User: The target is a Rhodococcus DUF3263 domain-containing protein: MDLHEKDMLAFARTWQPYGGNDDQILPEFGISEPTFYQRVLALLARPRTVGLGDEERKALITFCMAKLREYGYPQRDRPGMTRQRAIRHS

The starting antibody Fv is: VH: QVQLQQSGPRLVRPSQTLSLTCAISGDSVSNREVSWSWIRQSPSRGLEWLGRTPLAIGWLNDYAVSVKSRITVNPDTSRNQFTLQLNSVTPEDTALYYCARGPRFPALGGEGFDYWGQGTLVTVSS VL: QSALTQPASVSGSPGQSITISCTGTSSEGGKLIYVSWYQQHPDKAPKVLLYEVSKRASGVSSRFSGSKSGNTASLTISGLQAEDQADYHCSSGTFRRSYVFGGGTKLTVL

Modelled complex:
Amino acid sequence: MDLHEKDMLAFARTWQPYGGNDDQILPEFGISEPTFYQRVLALLARPRTVGLGDEERKALITFCMAKLREYGYPQRDRPGMTRQRAIRHS
Amino acid sequence: QVQLQQSGPRLVRPSQTLSLTCAISGDSVSNREVSWSWIRQSPSRGLEWLGRTPLAIGWLNDYAVSVKSRITVNPDTSRNQFTLQLNSVTPEDTALYYCARGPRFPALGGEGFDYWGQGTLVTVSS
Amino acid sequence: QSALTQPASVSGSPGQSITISCTGTSSEGGKLIYVSWYQQHPDKAPKVLLYEVSKRASGVSSRFSGSKSGNTASLTISGLQAEDQADYHCSSGTFRRSYVFGGGTKLTVL
Repeated sequence: MDLHEKDMLAFARTWQPYGGNDDQILPEFGISEPTFYQRVLALLARPRTVGLGDEERKALITFCMAKLREYGYPQRDRPGMTRQRAIRHS
Repeated sequence: QVQLQQSGPRLVRPSQTLSLTCAISGDSVSNREVSWSWIRQSPSRGLEWLGRTPLAIGWLNDYAVSVKSRITVNPDTSRNQFTLQLNSVTPEDTALYYCARGPRFPALGGEGFDYWGQGTLVTVSS
Repeated sequence: QSALTQPASVSGSPGQSITISCTGTSSEGGKLIYVSWYQQHPDKAPKVLLYEVSKRASGVSSRFSGSKSGNTASLTISGLQAEDQADYHCSSGTFRRSYVFGGGTKLTVL
């Protein structure tokens, strides 16, 4: 997981208990809110890429999916969601 | 071991630009796992975070609201240092100025401001 | 006027324990985000003691501990020693990618 991916996950983890911090996504990452949540959801789909407990991981998935529904990007009931290429860097 | 060494003038006239430099040894200003900040301290306001480098892509929140119209914080990779420029100073800008290494951004937590410069007392006076 | 409220002073005797509080104000967010604590002796730069509420910085004695309950963080110093006499500052991140500090607490060891 590269540094940008780590930062996006940390942002989602920090702000999920407060319902998000969506107006700060563009200033922080230079991407739209739907793009942000799509990318975090993709990171959460990786089997061992995060040091999350199962309960937090499930809560974050639910949170990202709810956000995407609110933005008009409903996720289907499939692993791997929208077909975005994984961004991996050592 | 990381060390931060400050330099710059200690007396600045009102309306001029306050410029300070923080030289880094034992780490790189380009270290992507940290950020480099300016923090000032005065008896009336205590510690105040002013700004950092590197900036986020949007850069709207990398400077404190109270000074964001007047401040610039720049890295200098070739000299392994970073600078503070604060324009249009008034006597209210009189303070003890510190540079410090900190977390990449607040939402990550991290080790706080773990290394500080020695401090530079800057007086803004006619 | 600080975004974080600390008592102006606290005191204790050698060997005792003391606690310094840090309470977020009702500003935007109003919440403490990854609290850090700093010790500052006269004419010295602050030194980080704790970060992420309760994690000790490298080389910091286990006599220093931290906790958070609701919107109040606490620094506890056990087994007070003369060298603990200093100013203590709390800090927090904000919802807007910035940092705020408490007004500071002067600890006197009697």

Where do they meet?

Reply: On a mostly helical target surface, with aromatic Trp15 and Tyr18 and acidic Asp7, Asp23 and Glu28. All structures and binding outcomes here are computed, not measured. Antibody residues are marked HC (heavy chain) or LC (light chain) and numbered sequentially along each; unmarked residues are the target's.

User: Would tyrosine in place of HC Pro54, glutamine in place of HC Gly58 and serine in place of LC Phe95 be a gain or a loss?

Reply: A large predicted gain, making this candidate the best design so far. HC Tyr54 hydrogen-bonds to Glu28, where proline had no steady contact, and HC Gln58 keeps a bond to Pro27's backbone. LC Ser95 gives up Trp15 but retains Tyr18. The pose shifts and HC Arg104 also reaches Glu28, so enclosing that acid may be what helps.

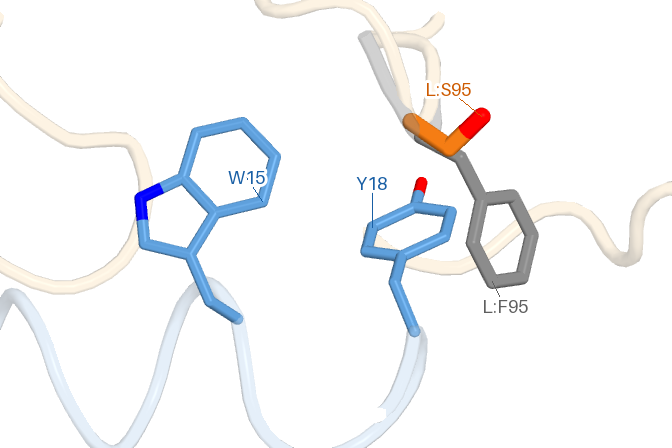
Serine in place of LC Phe95 near Trp15 and Tyr18, with the old side chain gray, the new orange and the target's residues blue. Dashes in these pictures mark polar contacts in a single prediction; a bond that most other predictions lack is treated as absent in the text.

User: Building on that, does tyrosine in place of HC Leu60 with lysine in place of HC Arg104 bind more tightly or loosely?

Reply: Far more loosely, by prediction. HC Leu60 lay against Pro27 and Glu28, and HC Arg104 bridged Asp7 and Glu28. No reliable pose emerges to explain the loss.

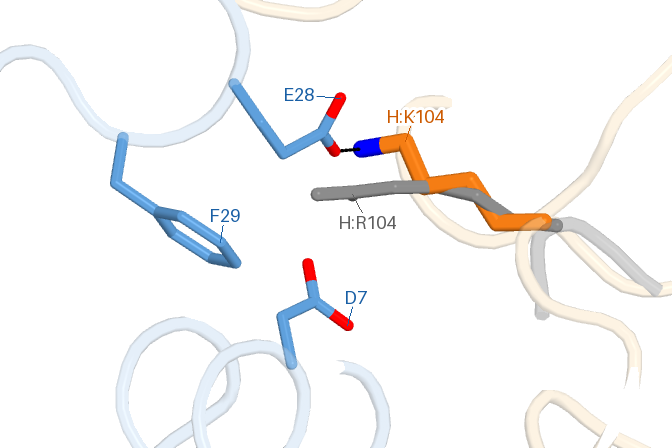
Lysine in place of HC Arg104, with Asp7 and Glu28.

User: Are valine in place of HC Leu60, arginine in place of LC Gly93 and histidine in place of LC Arg97 affinity-enhancing or affinity-reducing?

Reply: Expected to be reducing. LC Arg93 adds contact with Trp15, but histidine loses Trp15, Asn21 and Gln24, and the shorter valine hardly reaches Pro27 or Glu28.

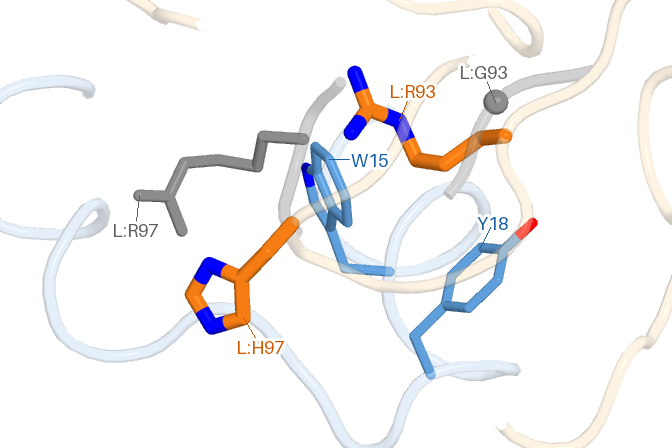
Replacements LC His97 and LC Arg93, with Trp15 and Tyr18.

User: Would methionine in place of HC Tyr54, tyrosine in place of HC Leu60 and arginine in place of LC Ser95 tighten or loosen the grip?

Reply: Loosen it greatly, in the model. The pose shifts and LC Arg95 gains bonds around Tyr18, but both HC replacements only graze Glu28, which probably costs more.

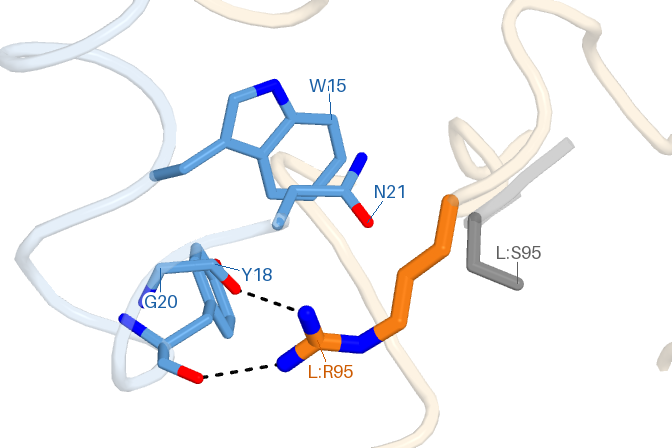
Arginine in place of LC Ser95, with Tyr18, Gly20 and Asn21.

User: Stronger, weaker or unchanged: leucine in place of HC Arg104, phenylalanine in place of LC Ile33 and histidine in place of LC Arg97?

Reply: Predicted to be much weaker. Removing arginines, including the bridge to Asp7 and Glu28, plausibly suits this acidic site poorly, but the new pose is too uncertain to interpret.

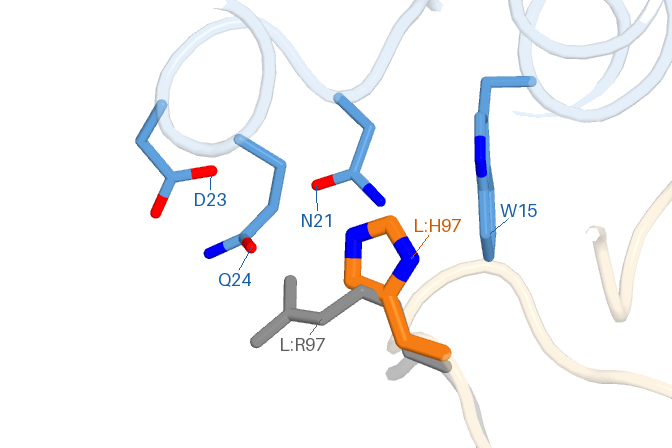
Histidine in place of LC Arg97, with Trp15, Asn21 and Asp23.

User: What would you expect from tryptophan in place of HC Pro106 and proline in place of LC Ala57?

Reply: Expect roughly unchanged binding, so neither is kept. Tryptophan retains Thr14 and adds Trp15 without evident benefit; LC position 57 makes no lasting contact either way.

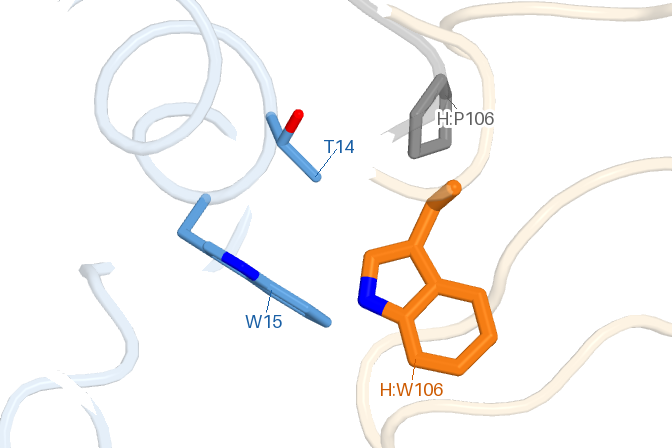
Tryptophan in place of HC Pro106, with Thr14 and Trp15.

User: Gain or loss for leucine in place of HC Ile57, proline in place of HC Ala107 and lysine in place of LC Ile33?

Reply: A large predicted loss. Alanine's backbone bond to Thr14 disappears, perhaps because proline is rigid and lacks an amide hydrogen. Leucine also loses Glu28, and lysine Tyr18.

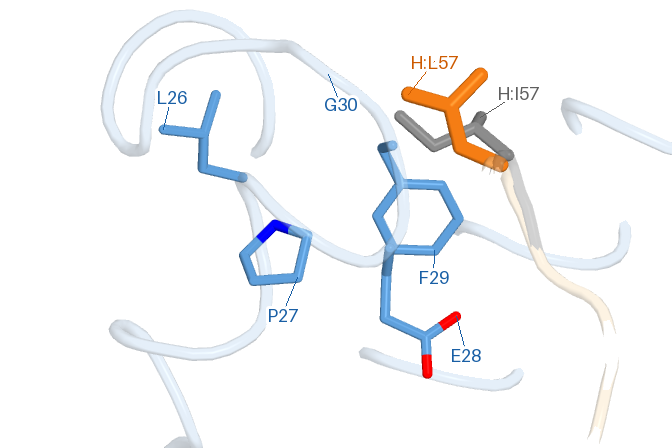
Leucine in place of HC Ile57, with Glu28 and Phe29.

User: Is binding tighter or looser with arginine in place of HC Tyr54 and tryptophan in place of LC Ser95?

Reply: Looser, as modelled. Arginine forms a salt bridge with Glu28, yet that may not replace the fit of tyrosine's ring. Tryptophan meets Tyr18 as serine did, while LC Gly93's bond there disappears.

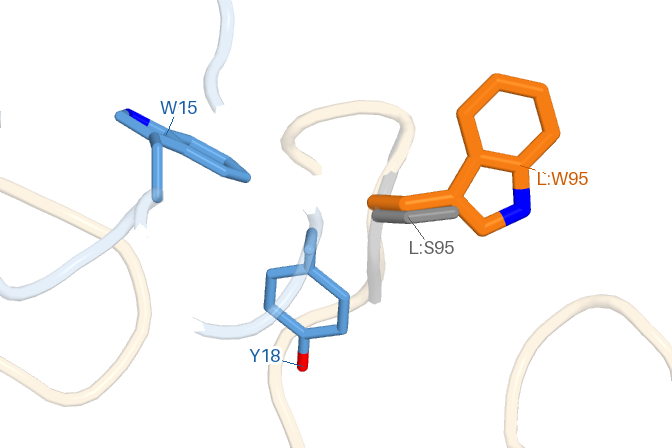
Tryptophan in place of LC Ser95, with Trp15 and Tyr18.

User: Should tyrosine in place of HC Gln58, isoleucine in place of HC Leu60 and glutamine in place of HC Ala107 enhance or reduce affinity?

Reply: They are expected to reduce it. Isoleucine preserves leucine's contacts, but tyrosine rests on Pro27 without the hydrogen bond. HC Gln107 trades alanine's seat on Ala10, Arg13 and Thr14 for a bond to Tyr18.

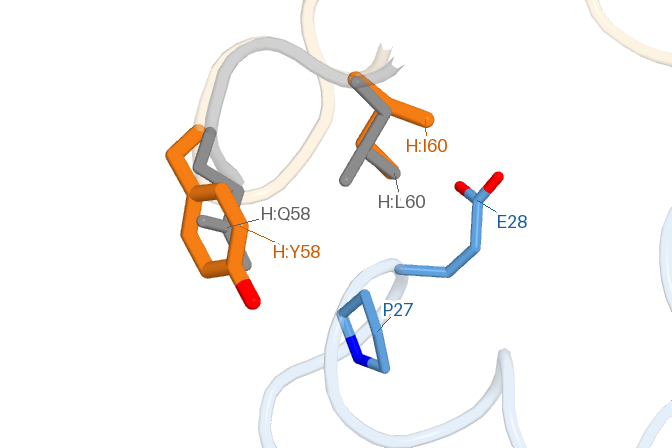
Replacements HC Ile60 and HC Tyr58, with Pro27 and Glu28.

User: Would tryptophan in place of HC Leu108 and leucine in place of LC Gly93 tighten or loosen the hold?

Reply: Tighten it, by prediction, and this candidate becomes the best design so far. Tryptophan keeps Lys6 and Ala10 and adds a hydrogen bond to Lys6's backbone. LC Leu93 retains the backbone bond to Tyr18 and covers Trp15, which glycine did not. Either replacement could be responsible.

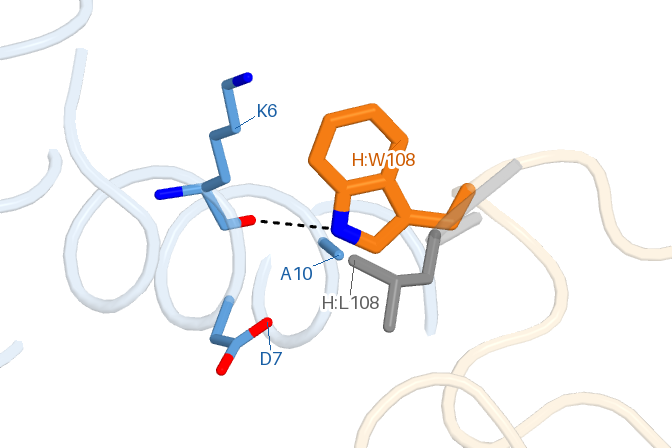
Tryptophan in place of HC Leu108, with Lys6 and Ala10.

User: From there, how would you class asparagine in place of HC Phe105, glutamate in place of HC Trp108 and leucine in place of LC Ile33?

Reply: As a weaker predicted binder. Asparagine bonds to Trp15 but loses the ring's contacts with Asp7, Phe11 and Glu28. Glutamate probably repels nearby Asp7, and leucine loses Tyr18.

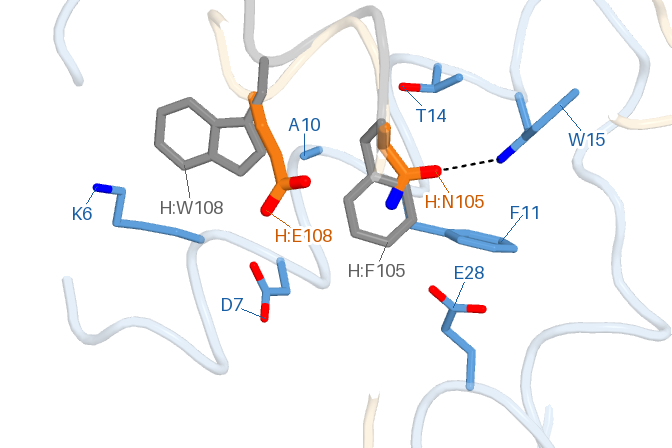
Replacements HC Asn105 and HC Glu108, with Asp7, Ala10 and Trp15.

User: What should follow from histidine in place of LC Lys31, tyrosine in place of LC Leu93 and aspartate in place of LC Thr94?

Reply: Expect weaker binding. Tyrosine matches leucine's contacts and aspartate, like threonine, only brushes the target. Losing lysine's contact with Tyr18 may matter, as may adding negative charge.

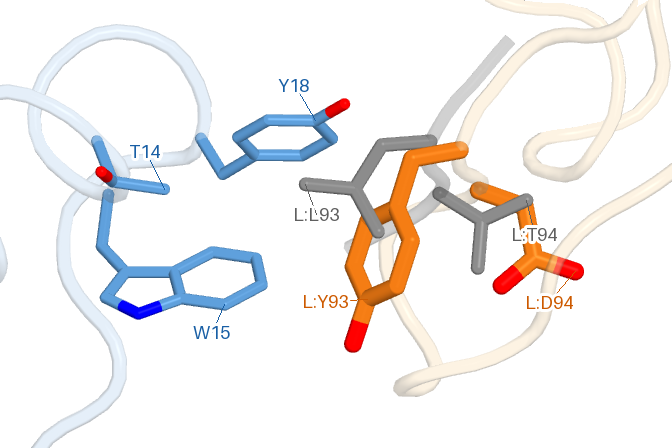
Replacements LC Tyr93 and LC Asp94, with Trp15 and Tyr18.

User: Are phenylalanine in place of HC Leu60 and aspartate in place of HC Phe105 a gain or a loss?

Reply: A large computed loss. HC Phe60 still meets Pro27 and Glu28, but aspartate scarcely engages the patch the ring filled, where Asp7 and Glu28 likely disfavor another acid.

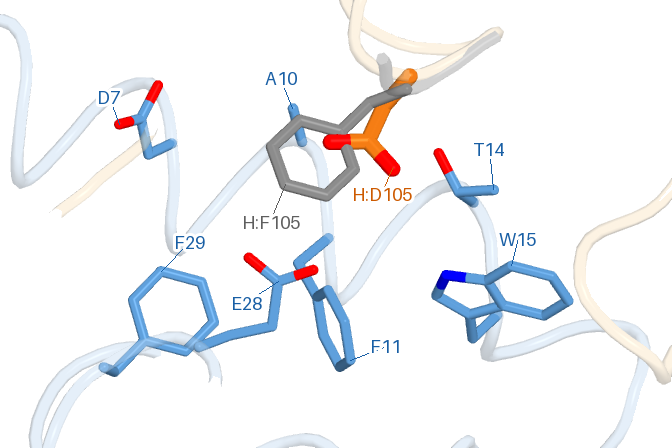
Aspartate in place of HC Phe105, with Asp7, Phe11 and Glu28.

User: Tighter or looser with isoleucine in place of HC Phe105 and leucine in place of both LC Tyr34 and LC Arg97?

Reply: Much looser, the model suggests. Isoleucine misses Glu28, LC Leu34 loses Tyr18 and the bond to Arg13's backbone, and LC Leu97 cannot make arginine's polar links to Asn21 and Asp23.

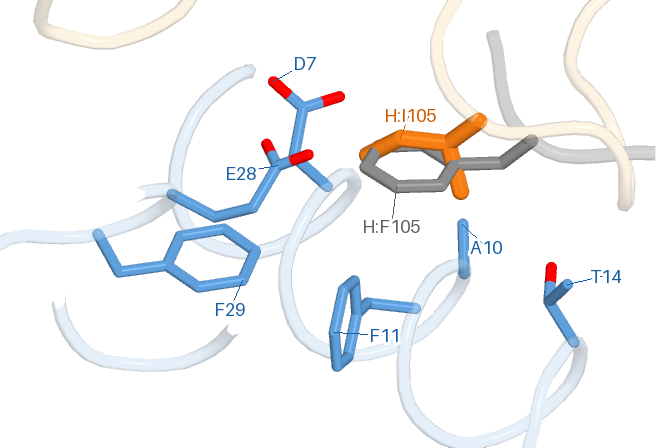
Isoleucine in place of HC Phe105, with Asp7, Ala10 and Phe11.

User: Do tyrosine in place of HC Ile57, glutamate in place of HC Gln58 and asparagine in place of HC Pro106 raise or lower affinity?

Reply: They are expected to lower it. Tyrosine and asparagine gain backbone bonds to Glu28 and Thr14, respectively. However, glutamate cannot donate glutamine's bond to Pro27, and LC Arg97 loses Asp23, which may outweigh those gains.

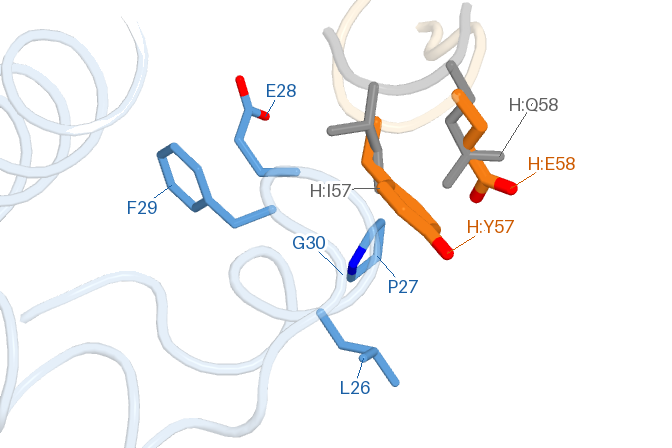
Replacements HC Tyr57 and HC Glu58, with Pro27, Glu28 and Phe29.

User: Would proline in place of HC Ala56, methionine in place of LC Ser95 and glutamine in place of LC Arg97 tighten or loosen the grip?

Reply: Loosen it sharply, by prediction. Proline keeps Glu28, and methionine exchanges Tyr18 for Trp15. Glutamine bonds to Glu28 but gives up Asn21, Asp23 and Gln24, a plausible cost.

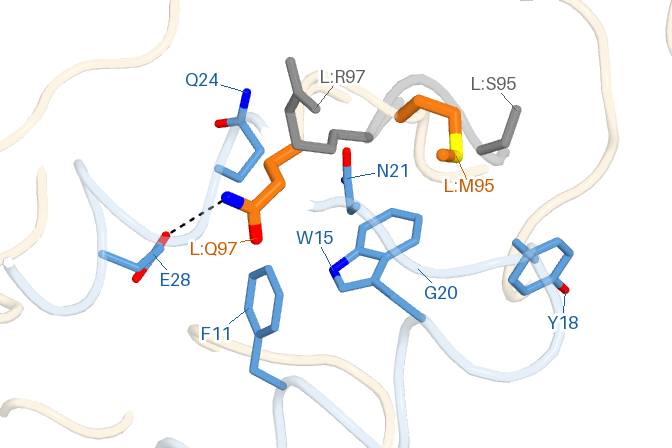
Replacements LC Gln97 and LC Met95, with Trp15, Asn21 and Glu28.

User: Stronger, weaker or unchanged: methionine in place of HC Phe105 and arginine in place of LC Lys31?

Reply: Essentially no predicted change, so neither is kept. Methionine preserves the nonpolar contact with Ala10 and Phe11, which may suffice, while arginine exchanges Tyr18 for a bond to Pro17's backbone.

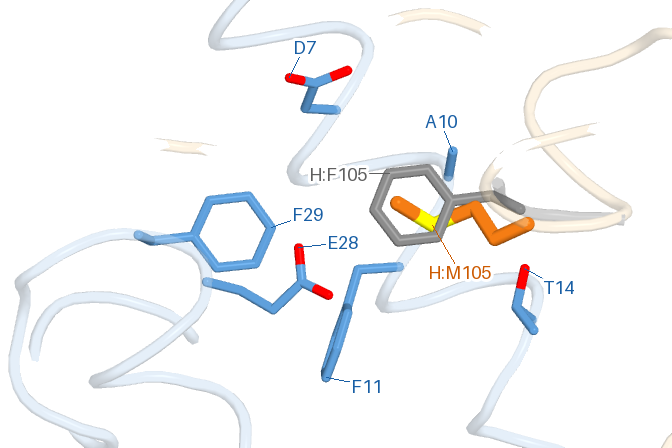
Methionine in place of HC Phe105, with Ala10, Phe11 and Thr14.

User: Which candidate is best overall?

Reply: The one carrying HC Tyr54, HC Gln58, HC Trp108, LC Leu93 and LC Ser95, predicted to bind far better than the start, with a confidently modelled interface: VH: QVQLQQSGPRLVRPSQTLSLTCAISGDSVSNREVSWSWIRQSPSRGLEWLGRTYLAIQWLNDYAVSVKSRITVNPDTSRNQFTLQLNSVTPEDTALYYCARGPRFPAWGGEGFDYWGQGTLVTVSS VL: QSALTQPASVSGSPGQSITISCTGTSSEGGKLIYVSWYQQHPDKAPKVLLYEVSKRASGVSSRFSGSKSGNTASLTISGLQAEDQADYHCSSLTSRRSYVFGGGTKLTVL

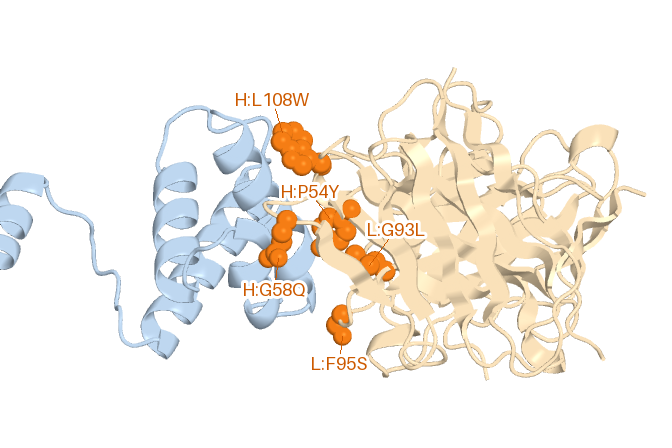
The final complex, target pale blue and binder pale orange, with side chains that differ from the start as orange spheres.

User: What does this target want from a binder?

Reply: The predictions favor surrounding Glu28 with HC Tyr54 and the aliphatic HC Ile57 and HC Leu60, with a donor for Pro27's backbone at HC 58. They favor arginines facing the acids: HC 104 for Asp7 and Glu28, LC 97 for Asp23.

Along the helix from Lys6 to Thr14, they prefer phenylalanine or methionine at HC 105, small alanine at HC 107 and tryptophan at HC 108. LC Ile33, LC Tyr34, LC Leu93 and LC Ser95 cover the patch around Trp15 and Tyr18.

Because replacements come in groups, individual roles remain inferences. Still, the predictions disfavor removing either arginine, introducing acids at this interface, or sacrificing the backbone bonds at Thr14 and Pro27.